# Shaping a nanobody against a Rhizobium heme-binding protein

A glutamate on a helix near the C-terminus stands out at this site on the target, a heme-binding protein from Rhizobium. The starting nanobody surrounds it with both polar and nonpolar side chains.

Target: MSKTSIVREAFAISLETATRLVSAAIASEERQSIPMSVVVVDAAGQLVHASRMDGATLLSYEVAQRKAWTAAMTGFDTDGVRHFIESDAGSLRSMPHLPGFSVVSGGLPIIVDKRCVGAIGVSGGPAPIDLAVAKVALESL

Starting nanobody: DVQLQASGGGSVQAGGSLRLSCVASQNISSIYSMGWYRQVPGSQRERVALIRKGRTKYAGSVEGRFTISRDNAKNSIYLQMNNLKPEDSAVYYCRALKDGIYWGQGTQVTVSS

The two are predicted to dock like this:
């Protein structure tokens, strides 16, 4: 008879990987030279690594954090979360009031072996460009 | 979630050709990008070729020799590898990026001089 363990294993994105993601986002052609904020959080939504480029607005950093947090907390990209809450009245009324919540396009979970180990959020340009930059960063892994 | 089945590896002499195939469990038009990566023991996995809507990219060491393509009807991507060299020997992996990163199992390519 096995015992119930007091602890369980969890997996979190490493700083090395988070740094690579942020660097790839900043270097990407898809950014189109728009100054942006790029945020990587762990699976608990806690900051691991981020850059706010010179010229990016302060709002872009806040929004990038919220995109990353939302993707980490839900395990879905922020577009997917938006579509879900638009189809469920209780969620639409309640979830936007969560501190740190954003369904603006540009937040993506980082899924490894079917586990969310963190998330990336990108903000500072038009939403489709923010999203493209986030996707290109994930391509770098 | 996306499952990927890679095939087509094998042994060839230098100068030979191989064609790798990767079949996805989902409609590949819904997948943001797919690609081929390779890994030799003791090294990090490196991107060889990438394909997404309107774009292909290649590692400099394979440009002009390798061609990535996709067939939406077969939910597949391919890597045509021509003029193979011993340094192309590696385990090749198919990769998809959609709502996360998904890997296929590796297929061994061995190029003899």
């Amino acid at each position: 008879m096995s015992k119930t363990s007091i602890v369980r294993e969890a997996f979190a994105i490493s700083l090395e990987t988070a740094t690579r993601l942020v660097s790839a986002a900043i270097a990407s052609e898809e950014r189109q030279s728009i100054p942006m904020s790029v945020v990587v959080v762990d699976a608990a939504g806690q900051l691991v690594h981020a850059s706010r480029m010179d010229g990016a607005t302060l709002l872009s950093y806040e929004v990038a954090q919220r995109k990353a947090w939302t993707a980490a907390m839900t395990g879905f990209d922020t577009d997917g979360v938006r579509h879900f809450i638009e189809s469920d009245a209780g969620s639409l009324r309640s979830m936007p009031h969560l501190p740190g919540f954003s369904v603006v396009s540009g937040g993506l979970p980082i899924i490894v072996d079917k586990r969310c180990v963190g998330a990336i959020g990108v903000s500072g340009g038009p939403a489709p460009i923010d999203l493209a930059v986030a996707k290109v960063a994930l391509e770098s892994l | 979630d996306v499952q990927l089945q890679a095939s087509g590896g094998g042994s060839v002499q230098a100068g030979g050709s191989l064609r790798l195939s990767c079949v996805a469990s989902q409609n590949i038009s819904s997948i943001y990008s797919m690609g081929w990566y390779r890994q030799v023991p003791g090294s990090q996995r490196e991107r060889v070729a990438l394909i997404r809507k309107g774009r292909t990219k290649y590692a400099g060491s394979v440009e002009g020799r390798f061609t990535i393509s996709r067939d939406n009807a077969k939910n597949s991507i391919y890597l045509q590898m021509n003029n193979l060299k011993p340094e192309d020997s590696a385990v090749y992996y198919c990769r998809a990026l959609k709502d996360g990163i998904y890997w296929g199992q590796g297929t061994q390519v061995t190029v003899s001089s």

That residue is target Glu139. The binder's Arg52 forms a salt bridge with it, Ser33 hydrogen-bonds to it, and Tyr37 bonds to its backbone. Every swap below is made in the binder, on the current lead (the best design so far). However plausible they look, the structures and binding effects are all computed, not measured.

## 1. Leu50 to Lys, Asp99 to Phe

Leu50 in CDR2 rests against target Glu139, while Asp99 in CDR3 grazes target Pro109 and Ile111. Predicted affinity after these swaps is reduced. The mutant has no reliable pose, so contacts cannot tell us why.

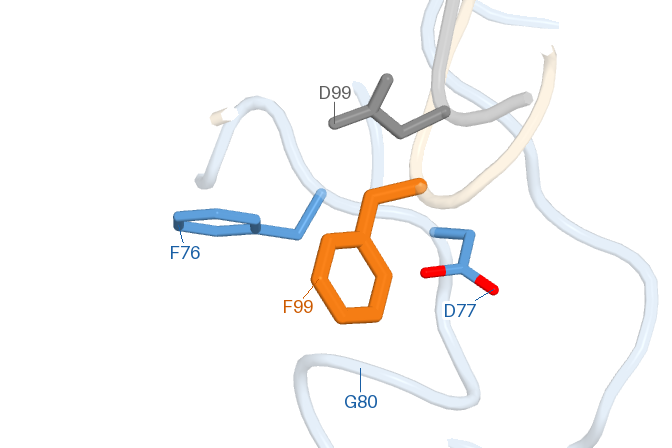
Asp99 to Phe near target Phe76, Asp77 and Gly80, with the old side chain gray, the new one orange and the target's residues blue. Dashes in these pictures mark polar contacts in a single prediction; the description keeps to bonds found in a majority of the models.

## 2. Arg52 to Phe, Asp99 to Tyr

Arg52 in CDR2 pairs with target Glu30 and Glu139, whereas Asp99 makes only glancing contact. According to the prediction, the swaps make the binder worse at holding the target. No clear pose emerges, but phenylalanine cannot form salt bridges, which is a likely cost.

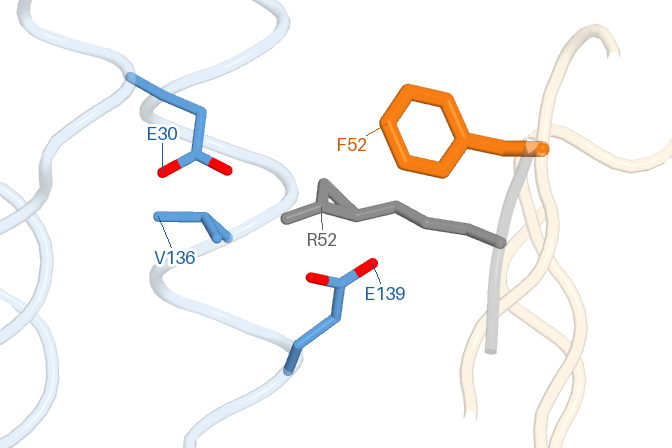
Arg52 to Phe beside target Glu30, Val136 and Glu139.

## 3. Tyr32 to Phe, Arg55 to Lys, Leu97 to Ile

Tyr32 in CDR1 lies against target Lys135 and Glu139, and Arg55 in CDR2 pairs with target Glu29 and Glu30. Leu97 in CDR3 touches target Lys135, Leu138 and Glu139. Modelled target engagement is greatly improved, and this mutant becomes the current lead.

Phe32 now contacts target Lys135 and Val136, Ile97 keeps target Lys135 and Leu138, and Lys55 has no stable partner. Binder Arg95 gains a hydrogen bond to target Glu139's backbone, and binder Asp99 comes up against target Asp77. A better nonpolar fit along the helix may explain the gain, though no swap is isolated.

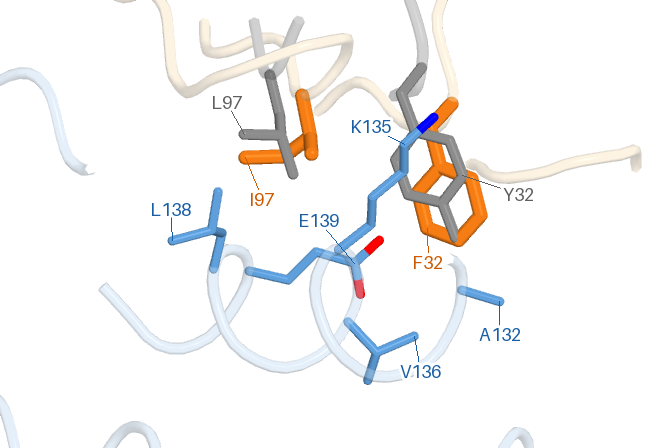
Tyr32 to Phe and Leu97 to Ile along target Lys135, Val136, Leu138 and Glu139.

## 4. Phe32 to Ile, Arg95 to Tyr

Phe32 covers target Lys135 and Val136, and Arg95 in CDR3 bonds to the backbone of target Glu139 and Leu141. My read of the prediction: probably a large loss in affinity. The pose is uncertain. Isoleucine may cover the helix less well than a ring, or tyrosine may fit poorly.

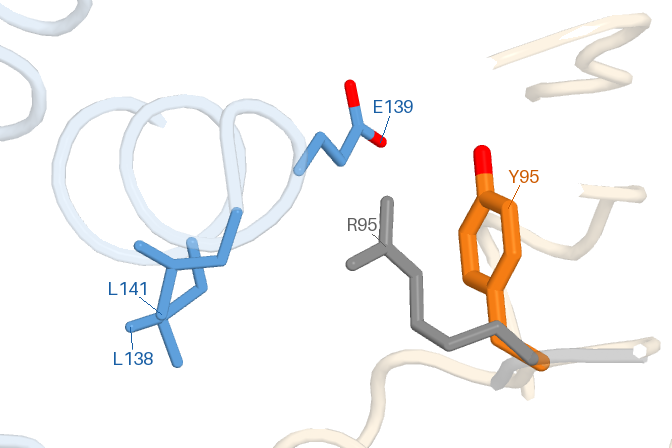
Arg95 to Tyr, overlaid on the earlier pose, near target Leu138, Glu139 and Leu141.

## 5. Lys57 to Tyr, Asp99 to Ser

Lys57 in CDR2 has no lasting contact, and Asp99 sits against target Asp77. The pair is predicted to be favorable for binding, and both swaps carry forward.

Ser99 still touches target Asp77, while Tyr57 finds no regular partner. Relief of repulsion between neighboring carboxylates is the likeliest reason, although Tyr57 could contribute.

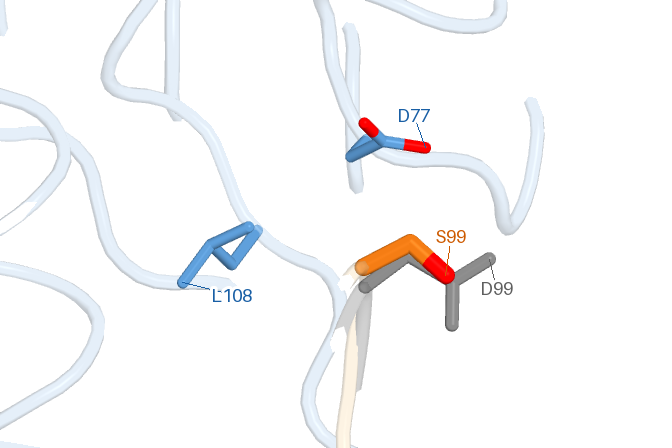
Asp99 to Ser beside target Asp77 and Leu108.

## 6. Gly54 to Asp, Gly100 to Thr

Gly54 in CDR2 makes no consistent contact, and Gly100 in CDR3 just brushes target Leu138. Computed affinity after the swaps is improved, making this the current lead.

Thr100 hydrogen-bonds to the backbone of target Pro109 and nestles against it and target Ile111. Asp54 stays unengaged, and binder Lys98 loses a backbone hydrogen bond to target Lys135. Threonine's hydroxyl and methyl plausibly suit a strand that offers both exposed backbone and nonpolar side chains.

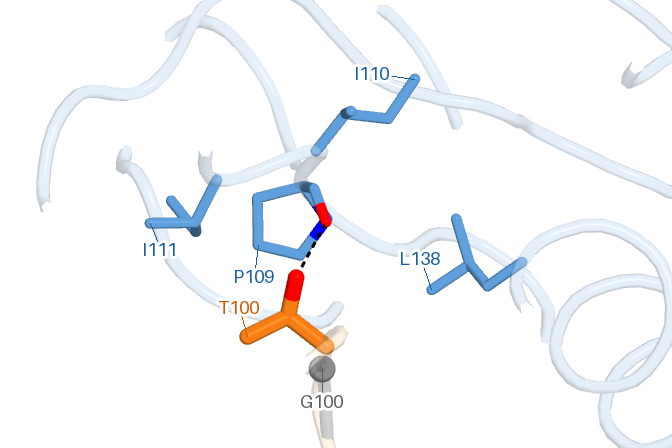
Gly100 to Thr beside target Pro109, Ile110, Ile111 and Leu138.

## 7. Ser33 to Arg, Tyr57 to Asn

Ser33 in CDR1 hydrogen-bonds to target Glu139, and Tyr57 now skims target Glu29. The prediction has this mutant holding the target far less well, with no dependable pose. Arginine's charge looks attractive, but its bulk may not fit the crowded space around the glutamate.

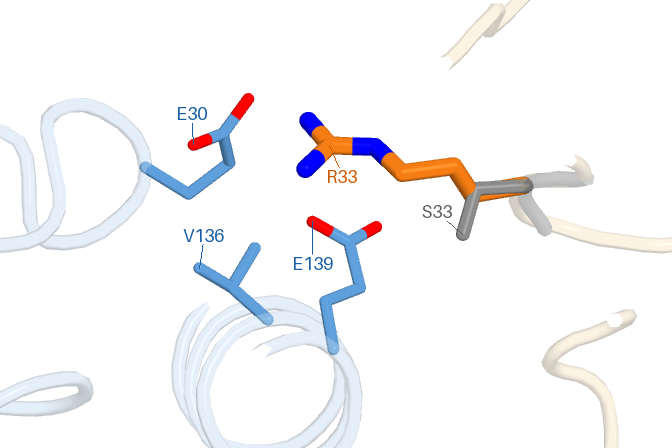
Ser33 to Arg, overlaid on the earlier pose, near target Glu30, Val136 and Glu139.

## 8. Leu50 to Tyr, Arg95 to Leu, Ile97 to Ala

All three old residues touch target Glu139, and Ile97 also meets target Lys135 and Leu138. Modelled engagement is sharply reduced relative to the current lead.

Tyr50 keeps its contact, Leu95 disengages, and Ala97 hardly reaches target Glu139. Lost packing at position 97 is a reasonable suspect, since alanine is too short to span that stretch of helix.

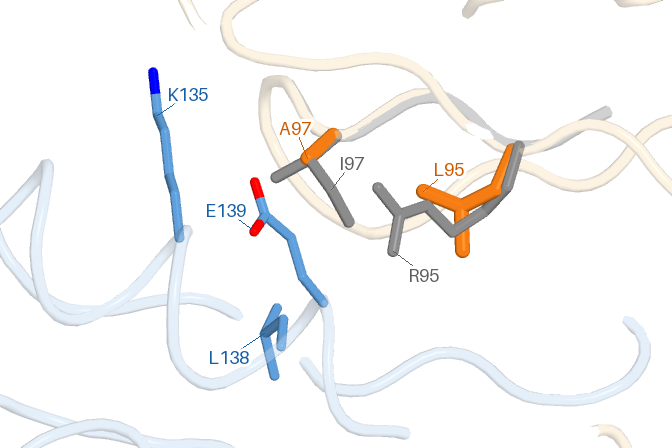
Ile97 to Ala and Arg95 to Leu near target Lys135, Leu138 and Glu139.

## 9. Thr100 to Val, Ile101 to Pro

Thr100 bonds to target Pro109's backbone, while Ile101 in CDR3 lightly touches target Ile111, Leu138 and Leu141. I read the computed result as a probable large drop in affinity.

Val100 preserves threonine's packing but lacks its hydrogen bond. Pro101 meets target Leu138, and binder Lys98 regains its backbone bond. The missing hydroxyl may be responsible, or proline may constrain the loop.

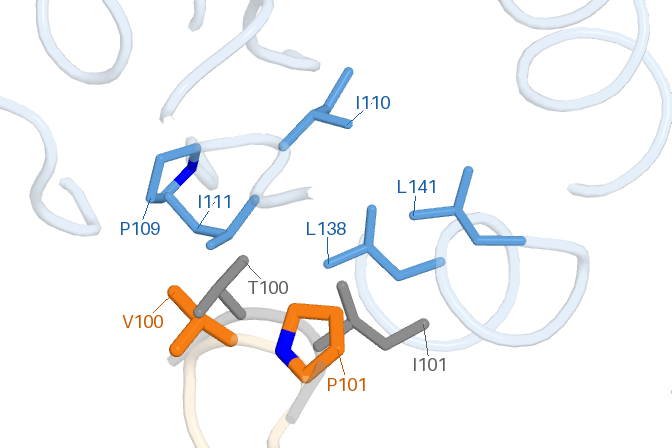
Thr100 to Val and Ile101 to Pro near target Pro109, Ile111, Leu138 and Leu141.

## 10. Phe32 to Leu, Leu50 to Ser, Lys55 to Leu

In the current lead, Phe32 covers target Ala132, Lys135 and Val136, Leu50 flanks target Glu139, and Lys55 pairs with target Glu29. These swaps are predicted to be strongly unfavorable for binding. Without a trustworthy pose, I can't separate reduced packing from the lost charge.

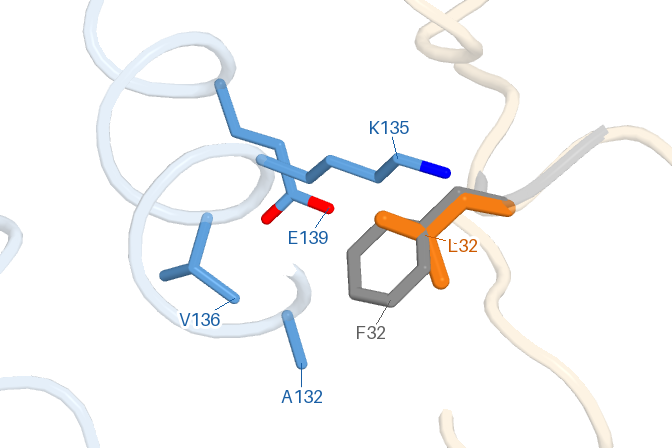
Phe32 to Leu, overlaid on the earlier pose, near target Ala132, Lys135 and Val136.

## 11. Arg52 to Lys, Thr100 to Trp

Arg52 bridges target Glu30 and Glu139, and Thr100 engages target Pro109 and Ile111. Expected affinity after these swaps is much reduced.

Lys52 keeps the salt bridges, and Trp100 keeps the packing but not the hydrogen bond. Binder Arg95 and Lys98 gain backbone bonds to target Leu141 and Lys135, respectively. Losing threonine's bond may matter, as may tryptophan's bulk or lysine's different geometry.

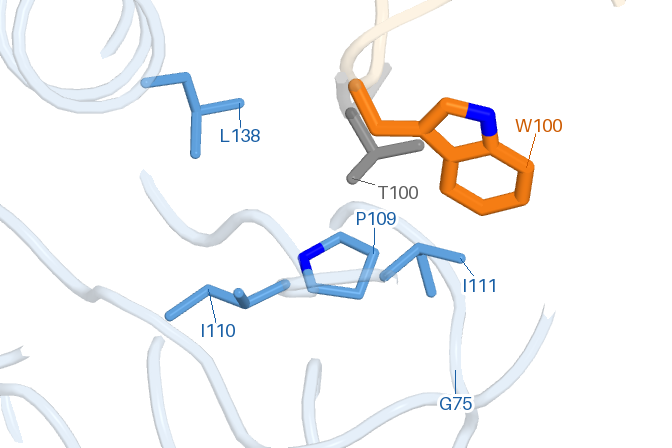
Thr100 to Trp near target Gly75, Pro109, Ile111 and Leu138.

## 12. Ser99 to Lys, Ile101 to Leu

Ser99 touches target Asp77, and Ile101 grazes target Ile111, Leu138 and Leu141. According to the prediction, the mutant holds the target about equally well, so the current lead stays.

Lys99 contacts target Asp77 without forming a salt bridge, which may be why the opposite charge brings no evident benefit. Leu101 leans on target Leu138, and binder Lys98 recovers its backbone bond.

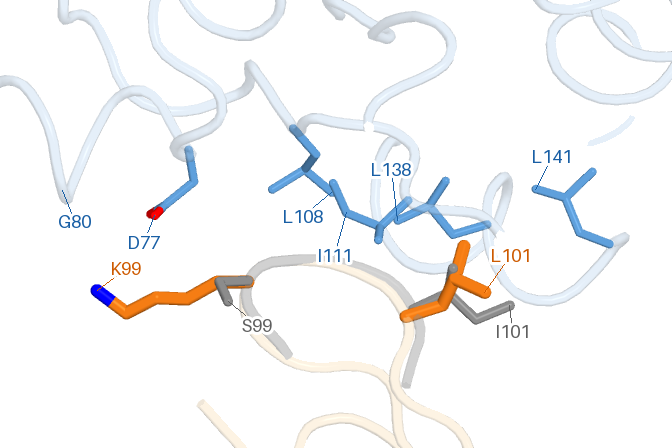
Ser99 to Lys and Ile101 to Leu near target Asp77, Ile111, Leu138 and Leu141.

## 13. Phe32 to Lys, Arg52 to Tyr

Phe32 lies over target Ala132, Lys135 and Val136, and Arg52 pairs with target Glu30 and Glu139. Computed engagement falls far below the current lead's, and the pose is unresolved. Lysine may be repelled by target Lys135, while tyrosine cannot replace arginine's charge.

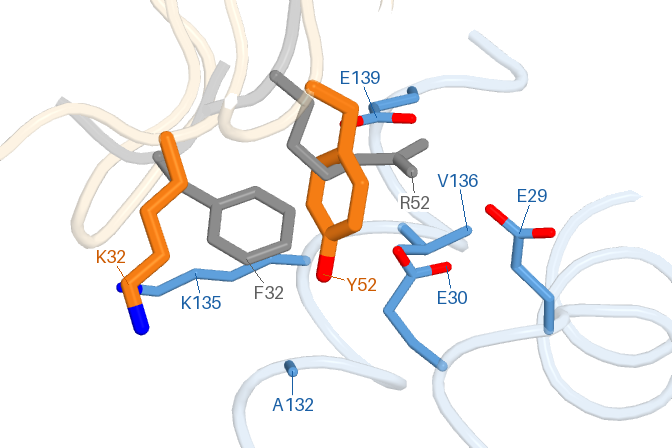
Arg52 to Tyr and Phe32 to Lys, overlaid on the earlier pose, near target Glu30, Lys135 and Glu139.

## 14. Phe32 to Leu, Ile97 to Val

Phe32 and Ile97 both sit on the helix, sharing target Lys135. My read of the model: probably a large loss in affinity. No convincing pose results. Both swaps stay hydrophobic but shrink the side chain, suggesting that size and shape matter here.

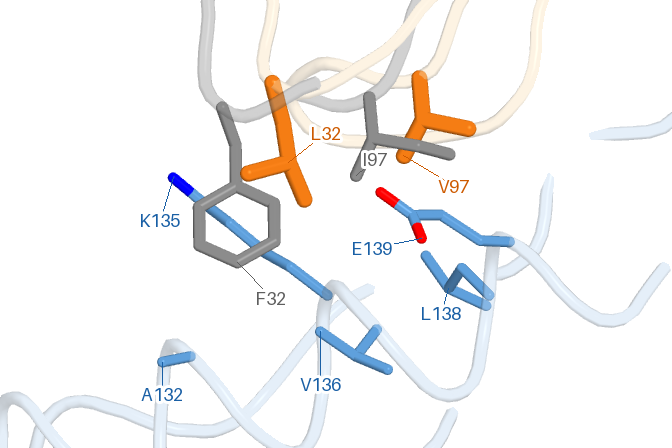
Phe32 to Leu and Ile97 to Val near target Ala132, Lys135, Val136 and Leu138.

## 15. Phe32 to Gln, Thr100 to Leu

Phe32 covers the helix around target Val136, and Thr100 bonds to target Pro109. The combination is modelled as highly unfavorable for binding. The binder cannot be placed reliably, but losing the ring, the hydroxyl or both would fit earlier results.

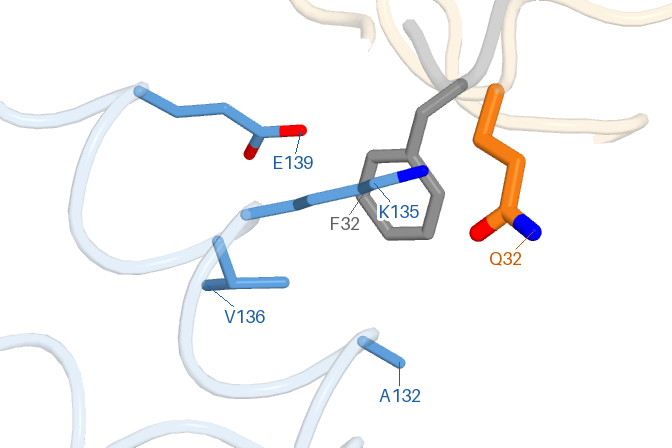
Phe32 to Gln, overlaid on the earlier pose, near target Ala132, Lys135 and Val136.

## 16. Ser29 to Leu, Arg95 to Asn

Ser29 in CDR1 has no persistent contact, while Arg95 rests on target Glu139 and bonds to its backbone. Predicted affinity after the swaps is improved, and both are kept.

Neither new residue steadily touches the target, so their contacts don't explain the gain. Arg95 appears dispensable, at least in this setting.

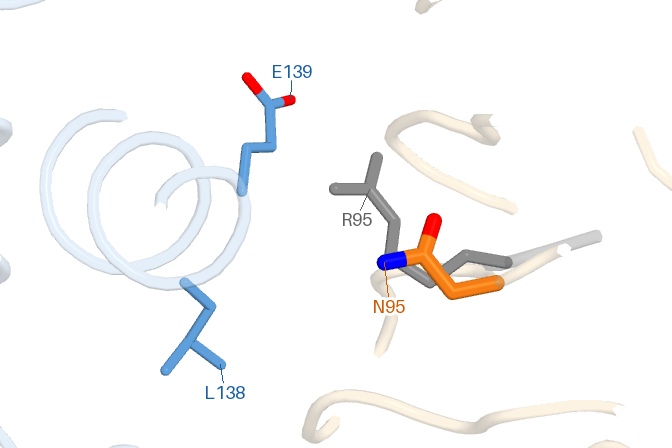
Arg95 to Asn near target Leu138 and Glu139.

## The resulting design and what this target wants

Mutant 16 is the best overall, with predicted binding far better than the starting nanobody's.

Final nanobody: DVQLQASGGGSVQAGGSLRLSCVASQNILSIFSMGWYRQVPGSQRERVALIRKDKTYYAGSVEGRFTISRDNAKNSIYLQMNNLKPEDSAVYYCNAIKSTIYWGQGTQVTVSS

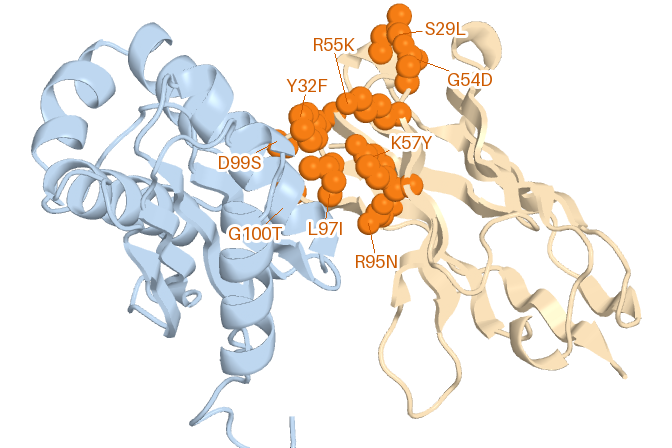
The final complex, with the target pale blue, the binder pale orange and side chains that differ from the start as orange spheres.

The predictions favor a binder that surrounds target Glu139. In the final model, binder Ser33 provides a small hydrogen-bonding side chain, Leu50 packs alongside, and framework Tyr37 and Arg47 bond to the glutamate's backbone. Positively charged Arg52 pairs with both it and target Glu30.

Along the helix, they favor an aromatic ring at binder position 32 and a full-sized aliphatic residue at 97, here Phe and Ile. At position 100 they favor threonine, which both packs against the strand and bonds to it. Position 99 appears to accept serine or lysine beside target Asp77.

They argue against an acid at binder position 99, bulk at 33, an uncharged ring at 52, smaller side chains at 32 or 97, and losing the hydroxyl at 100. Because every mutant combines swaps, each of these preferences remains an inference.